# Fitting a nanobody to a fungal ssDNA-binding regulator

How do you cover exposed aromatic and methionine side chains on a β-sheet while accommodating the acidic and basic residues around them? That is the problem at this site on an ssDNA-binding transcriptional regulator from Neocallimastigaceae. All structures and binding outcomes here are computed predictions, not measurements.

Target, possibly one domain of the protein: MENKGKVGKVESNEDGSYTIQLDNKRRVQVSNFKNMTFVDIREFYKNSNNEYRPSKKGISLTMDAWKQLKESIVEIDHCIEELKTKN

Starting nanobody: QVQLQESGGGSVQAGGSLTLSCAASGYTDDNYFIGWFRQAPGKENEGVAAIIIGNDATTYADSVKGRFTISRDNAKDTVYLRMNSLKPEDTAIYYCASANFGAPSLKESAYWGQGTQVTVSS

This is the structural model for those sequences.
């Protein structure tokens, strides 16, 4: 399965959810269940049948948690730059 | 096998309170939510509140914010919906349900309880 050419692109799933590949192992899945929306960030693994399956390594976010993370992105980038200057 | 059992439904006058319980068993990890969903006559099933088991994050429908509280008791594997300031519009069958994150479909991974009736009279 080729993953690198699809990193960052939104793919629609049959159930109406969306998947965004972060790399060859990790995905963001955006799903709605009865008017409740979740953002799931998770590592996937390939089983013995060459099928990708979700692992237990991940986190699910409510819309409130997602909004807080989104509003924090600038500060996260600032912290990343500060660590580079401390090298 | 996952099992969900609701209890605590009943009739109450507007302004009253009820607490629903959902006993949950059969899970092998914590990558799921448990939530409350309701269906009034002639209306679609709608989410009321949910709690993500792995981190206890909660979410609520706008129509119930400030009136309803979802919580859980880790020792009893039980999720509660405390409903205060009930309105006639809250009348519905309330279902406890769960679904697994990362599964191919939340809908197809869902388990549903049998439902409990809540009736709010004016």
């Amino acid at each position: 399965m080729e993953n690198k050419g699809k990193v960052g692109k939104v793919e629609s799933n049959e159930d109406g959810s969306y998947t965004i590949q972060l790399d060859n192992k990790r995905r963001v899945q955006v799903s709605n269940f009865k008017n409740m929306t979740f953002v799931d960030i998770r590592e996937f693994y390939k089983n013995s049948n060459n099928e990708y399956r979700p692992s237990k390594k991940g986190i699910s976010l409510t819309m409130d948690a997602w909004k807080q993370l989104k509003e924090s992105i600038v500060e996260i980038d600032h912290c990343i730059e500060e660590l580079k200057t401390k090298n | 096998q996952v099992q969900l059992q609701e209890s605590g439904g009943g009739s109450v006058q507007a302004g009253g309170s009820l607490t629903l319980s959902c006993a949950a068993s059969g899970y092998t990890d914590d990558n799921y939510f448990i939530g409350w969903f309701r269906q009034a006559p002639g209306k679609e099933n709608e989410g009321v509140a949910a709690i993500i088991i792995g981190n206890d994050a909660t979410t609520y429908a706008d129509s119930v914010k400030g009136r309803f509280t979802i919580s859980r008791d880790n020792a009893k594997d039980t999720v509660y919906l405390r409903m205060n300031s009930l309105k006639p519009e809250d009348t519905a069958i309330y279902y406890c349900a769960s679904a697994n994150f990362g599964a191919p479909s939340l809908k197809e991974s869902a388990y549903w309880g049998q439902g409990t009736q809540v009736t709010v009279s004016s």

Numbering is sequential along each chain rather than by an antibody scheme. Note that both chains have an F33.

In the starting model, binder F33, F37, L106, A110 and W112 surround target F33, while binder I52 and F101 lie against target F38 and S60.

## A57S and T58S

Swap in A57S and T58S and the binder is predicted to bind much like the starting design. Both CDR2 positions only graze target T62, before and after, so the serines probably have little to act on. Binder A103 gains a backbone hydrogen bond to target Q29 without evident benefit. Neither substitution is kept.

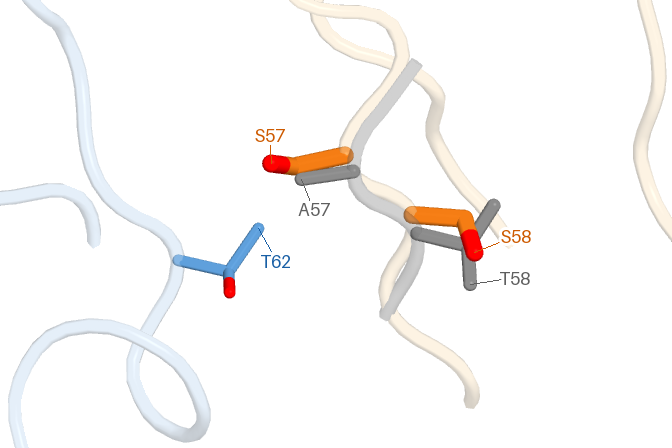
A57S and T58S beside target T62, with old side chains in gray, new ones in orange and target residues in blue. In every panel, a dashed line is a polar contact in that particular model; a bond that most other predictions lack is treated as absent in the text.

## N55D and A99R

With N55D and A99R in place, the target is engaged about as well as before in the model. In CDR3, R99 forms a salt bridge with target D15 and leans on target F33. In CDR2, D55 loses asparagine's hydrogen bond to the target S60 backbone, and some packing elsewhere disappears. Gains and losses may cancel, and the starting design stays.

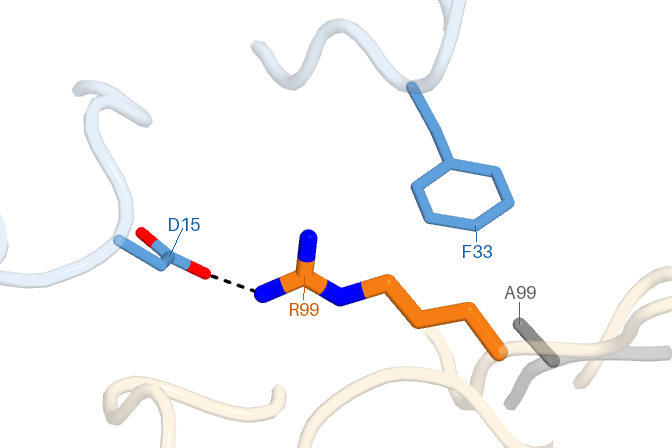
A99R with target D15 and F33.

## N31F and F33L

For the N31F and F33L variant, predicted affinity falls relative to the starting design. In CDR1, F31 reaches beyond target R42 to P54, S55 and K56, and L33 still meets target F33 and F38. However, binder G47 loses its backbone hydrogen bond to target K34. A ring may suit the basic patch poorly, or leucine may pack less well than phenylalanine. Both are dropped.

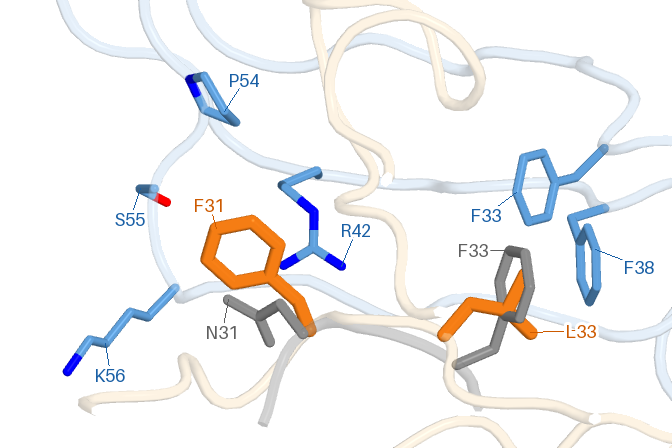
Binder N31F and F33L with target F33, F38, R42 and P54 through K56.

## T28D and F33Y

Introduced into the binder, T28D and F33Y compromise predicted affinity. Position 28 stays at the fringe of target K56, forming no salt bridge. Binder Y33 keeps target F38 but loses target F33, and binder A50 comes away from target M36. The added hydroxyl may disturb the aromatic cluster, though D28 could contribute. The pair is discarded.

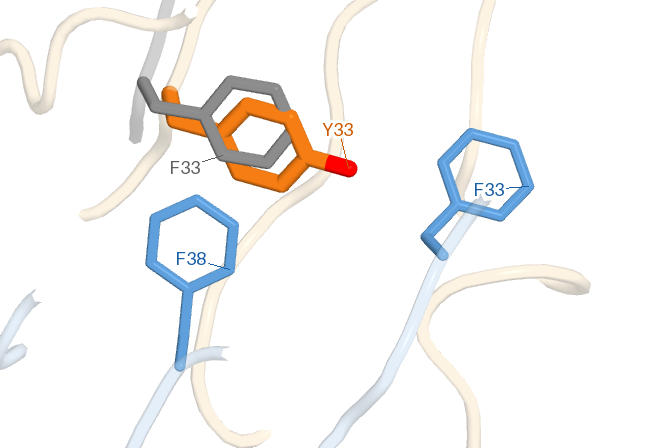
Binder F33Y with target F33 and F38.

## F101R

Swap in F101R and the nanobody ends up a weaker binder in the prediction. This CDR3 phenylalanine rests against target F38, D40 and S60. Arginine retains F38 and hydrogen-bonds to S60, but loses D40 despite their opposite charges. Binder N31 and I52 also lose some packing. The spot seems to prefer a flat, nonpolar ring, so F101 stays.

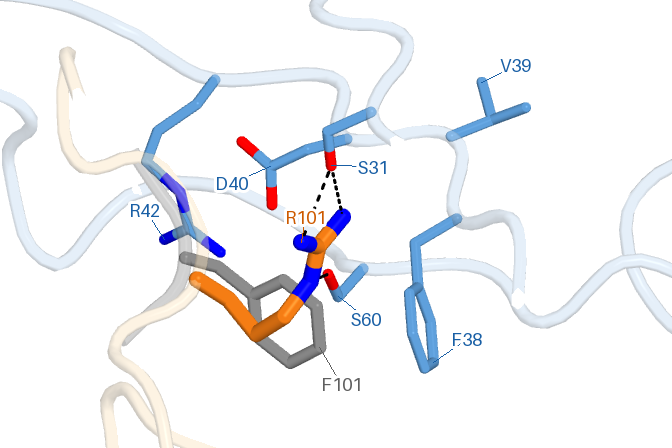
F101R with nearby target residues, including F38, D40, R42 and S60.

## T58L

With T58L in place, modelled binding matches that of the starting design. Leucine, like threonine, only skims target T62, so its extra hydrophobic surface probably goes unused. Neighboring binder T59 picks up target M36, but the substitution is not carried forward.

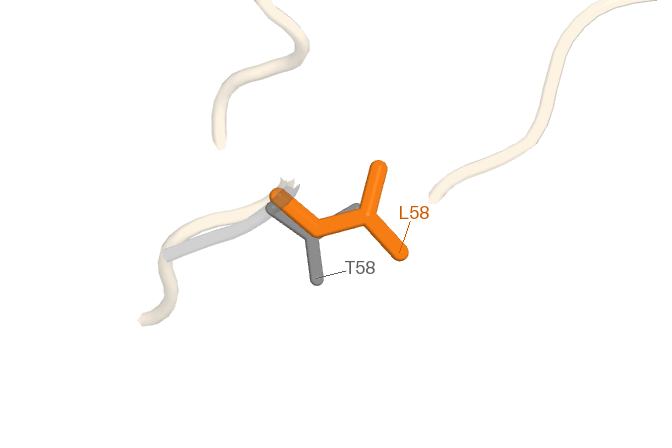
T58L, with no target residue close enough to be drawn.

## F101Y and L106S

For the F101Y and L106S variant, computed affinity falls sharply. Y101 leaves target F38, D40 and S60 and merely brushes R42, P54 and K56. S106 gives up leucine's hold on target S31 and F33 and sits against D15. Losing both hydrophobic CDR3 anchors plausibly explains the large drop, although their shares cannot be separated. Neither is kept.

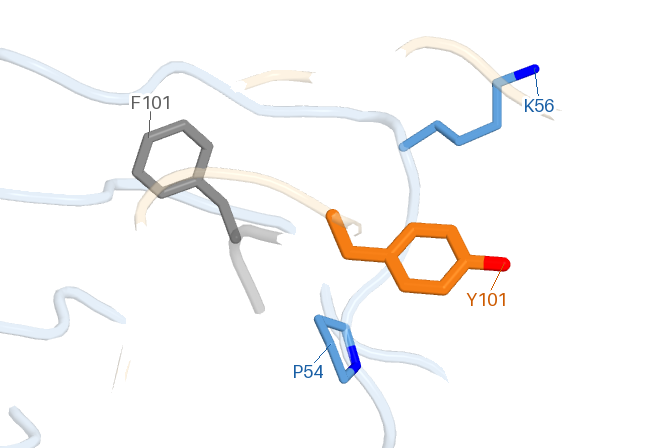
F101Y near target P54 and K56, with the old binder laid onto the new pose.

## A103G

Introduced into the binder, A103G leaves predicted affinity essentially conserved. Alanine and glycine both make only glancing contact with target Q29 and P54, suggesting that this CDR3 methyl group does little. The starting design remains the best so far.

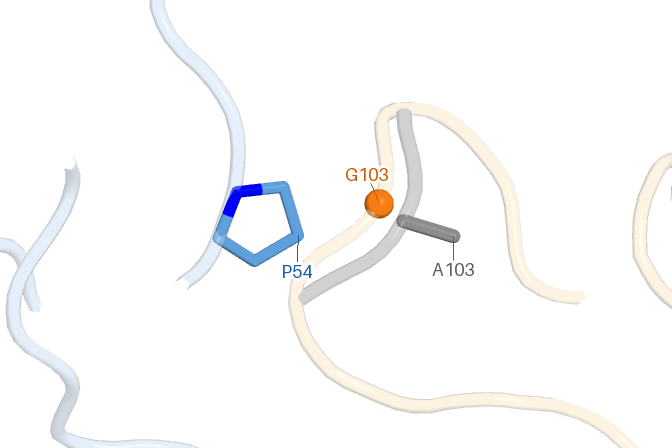
A103G beside target P54.

## A57G and P104D

Swap in A57G and P104D and the nanobody ends up a stronger predicted binder. The contacts do not explain why. Position 57 remains marginal to target T62, D104 grazes target D15 where proline grazes D15 and Q29, and binder G47 loses its backbone bond to target K34. Both substitutions allow more backbone freedom, which might help the loops settle. Both are carried forward.

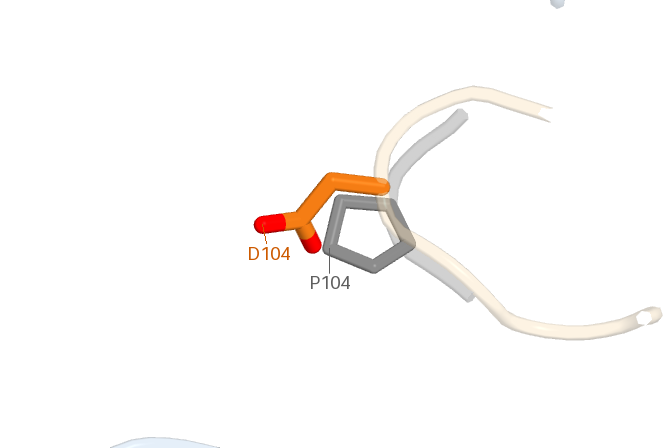
P104D, with no target residue near enough to show.

## N31L and G57D

With N31L and G57D in place, the target is expected to be engaged less well than by the best design so far. In that design, binder N31 hydrogen-bonds to target R42 and the S55 backbone, which a leucine side chain cannot do. D57 gains a hydrogen bond to target T62, but binder N55 loses its bond to target S60. The lost polar contacts may outweigh the gains, and the pair is dropped.

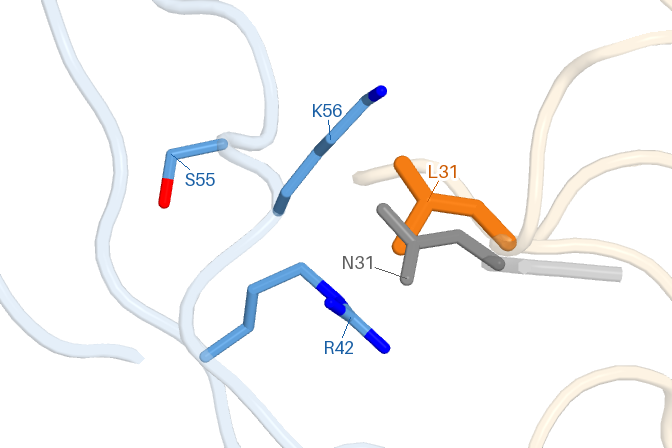
N31L with target R42, S55 and K56.

## I52S and L106T

For the I52S and L106T variant, predicted affinity falls far below that of the best design so far. The nanobody cannot be placed reliably, so its new contacts are unknown. Beforehand, I52 spans target F38, S60, L61 and T62, and L106 covers target S31 and F33. Making both smaller and polar probably removes too much hydrophobic packing. Neither substitution survives.

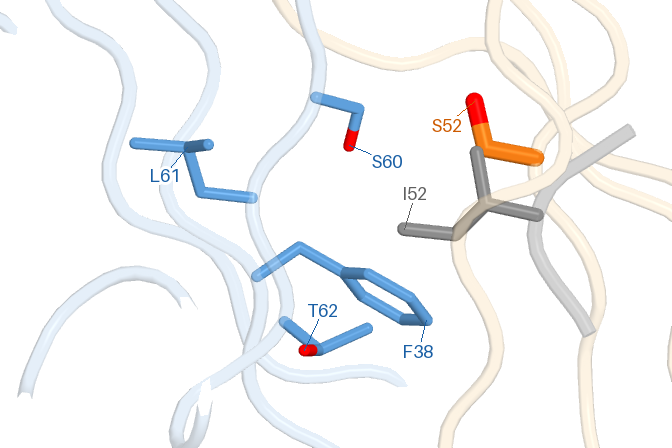
I52S with target F38, S60, L61 and T62.

## G54S and T58I

Introduced together, G54S and T58I improve computed affinity, and both join the best design so far. Direct contacts offer no explanation: position 54 has no consistent target partner either way, and position 58 still only skims target T62. The backbone bond between binder G47 and target K34 returns. An indirect effect of CDR2 shape is possible, but neither substitution can be credited alone.

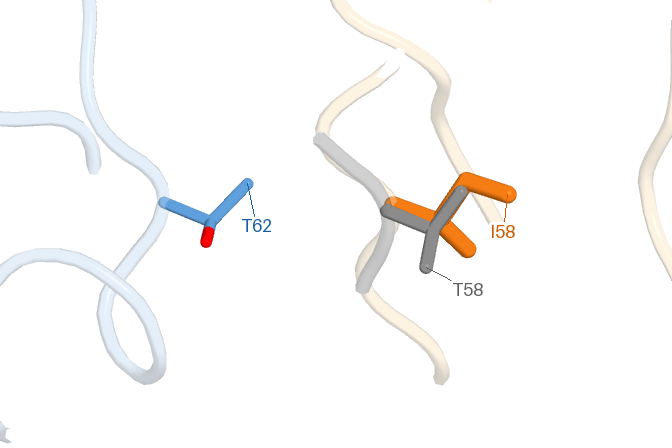
T58I beside target T62.

## G102A

Swap in G102A and the binder is predicted to bind more strongly than the best design so far. Glycine hovers near target Q29, D40, F44 and P54, whereas alanine settles against target R42. Binder F101 gains a backbone hydrogen bond to that arginine, binder D104 a salt bridge to target R53, and binder N31 a hydrogen bond to the target K56 backbone, while a few other contacts lapse. The methyl group may both fill space and steady CDR3. It is kept.

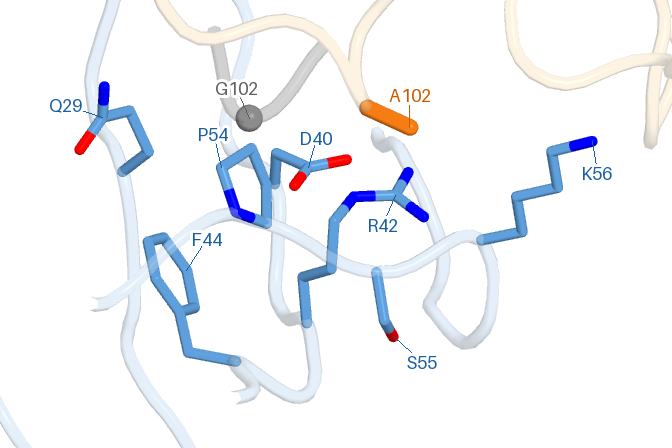
G102A among target residues including Q29, D40, R42, F44 and P54.

## A99I

With A99I in place, modelled engagement is worse than for the best design so far. By now alanine already rests on target F33. Isoleucine adds no partner, and binder S105 loses its hydrogen bond to target D15. Since the larger arginine is tolerated in an earlier paired design, branching near the backbone may matter more than size. A99 stays.

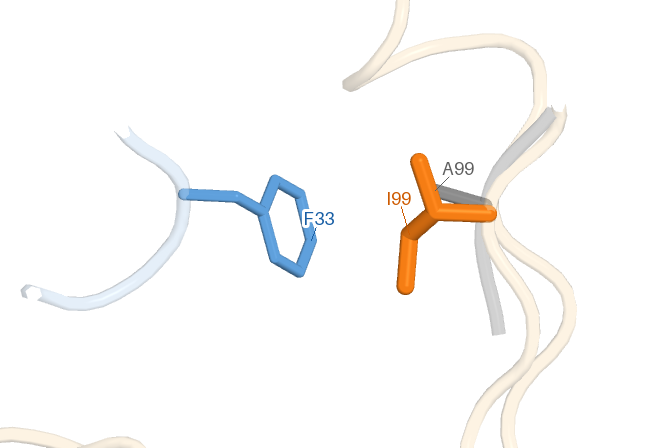
A99I against target F33.

## K107D

For the K107D variant, predicted affinity stays level with the best design so far. Either residue makes only passing contact with target F33, and neither has a charged target partner, which probably explains why reversing the charge matters so little. Lysine is retained.

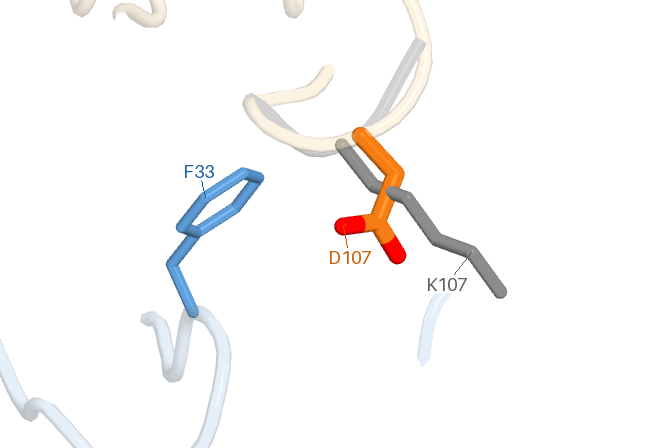
K107D near target F33.

## T59A and S105G

Introduced into the binder, T59A and S105G give a computed affinity that is roughly conserved. A59 keeps target T62 but loses M36, G105 gives up serine's hydrogen bond to target D15, and binder A99 slips off target F33. These contacts appear dispensable here, which also suggests that the lost D15 bond does not fully explain A99I. The pair is not adopted.

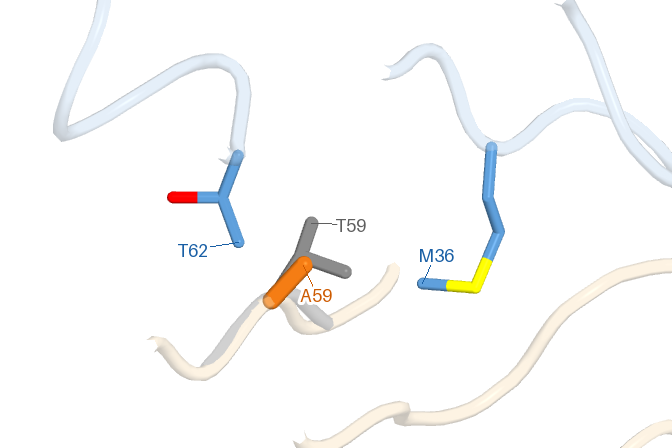
T59A with target M36 and T62.

## G54S, A57G, T58I, G102A and P104D together

The best design overall carries these five substitutions. It is predicted to bind far better than the start, with a confidently modelled interface.

Final nanobody: QVQLQESGGGSVQAGGSLTLSCAASGYTDDNYFIGWFRQAPGKENEGVAAIIISNDGITYADSVKGRFTISRDNAKDTVYLRMNSLKPEDTAIYYCASANFAADSLKESAYWGQGTQVTVSS

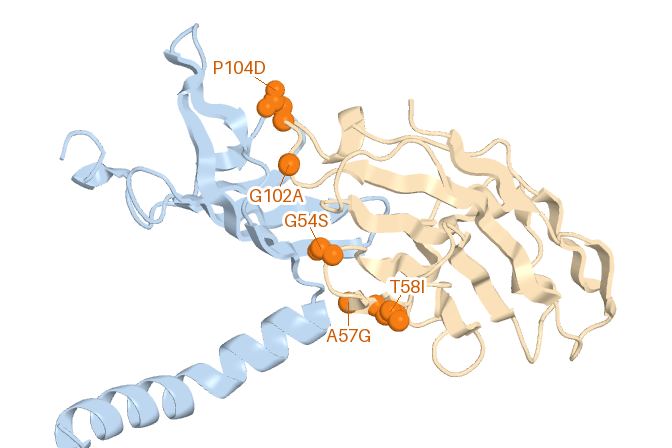
The final complex, with the target in pale blue, the binder in pale orange and side chains that differ from the start as orange spheres.

## What this target wants from a binder

The predictions favor hydrophobic cover for target F33, M36 and F38. That means phenylalanine at binder positions 33 and 101 and large aliphatic side chains at 52 and 106. Framework F37 and W112 also take part, though they are never varied.

Around that core, the models favor polar partners: binder N31 for target R42 and the K56 backbone, binder N55 for the target S60 backbone, and binder D29 and D104 for target K56 and R53, respectively. Alanine at binder 102, against target R42, is the only gain traced to a single substitution. The other gains come from paired changes at the interface edge, while binder positions 58, 103 and 107 tolerate the replacements tried.

The predictions argue against arginine at binder 101 and isoleucine at 99. On evidence from paired substitutions, they also disfavor hydrophobic residues at 31, leucine at 33 and tyrosine at 33 or 101. The largest predicted losses come when two of the binder anchors I52, F101 and L106 are made more polar at once.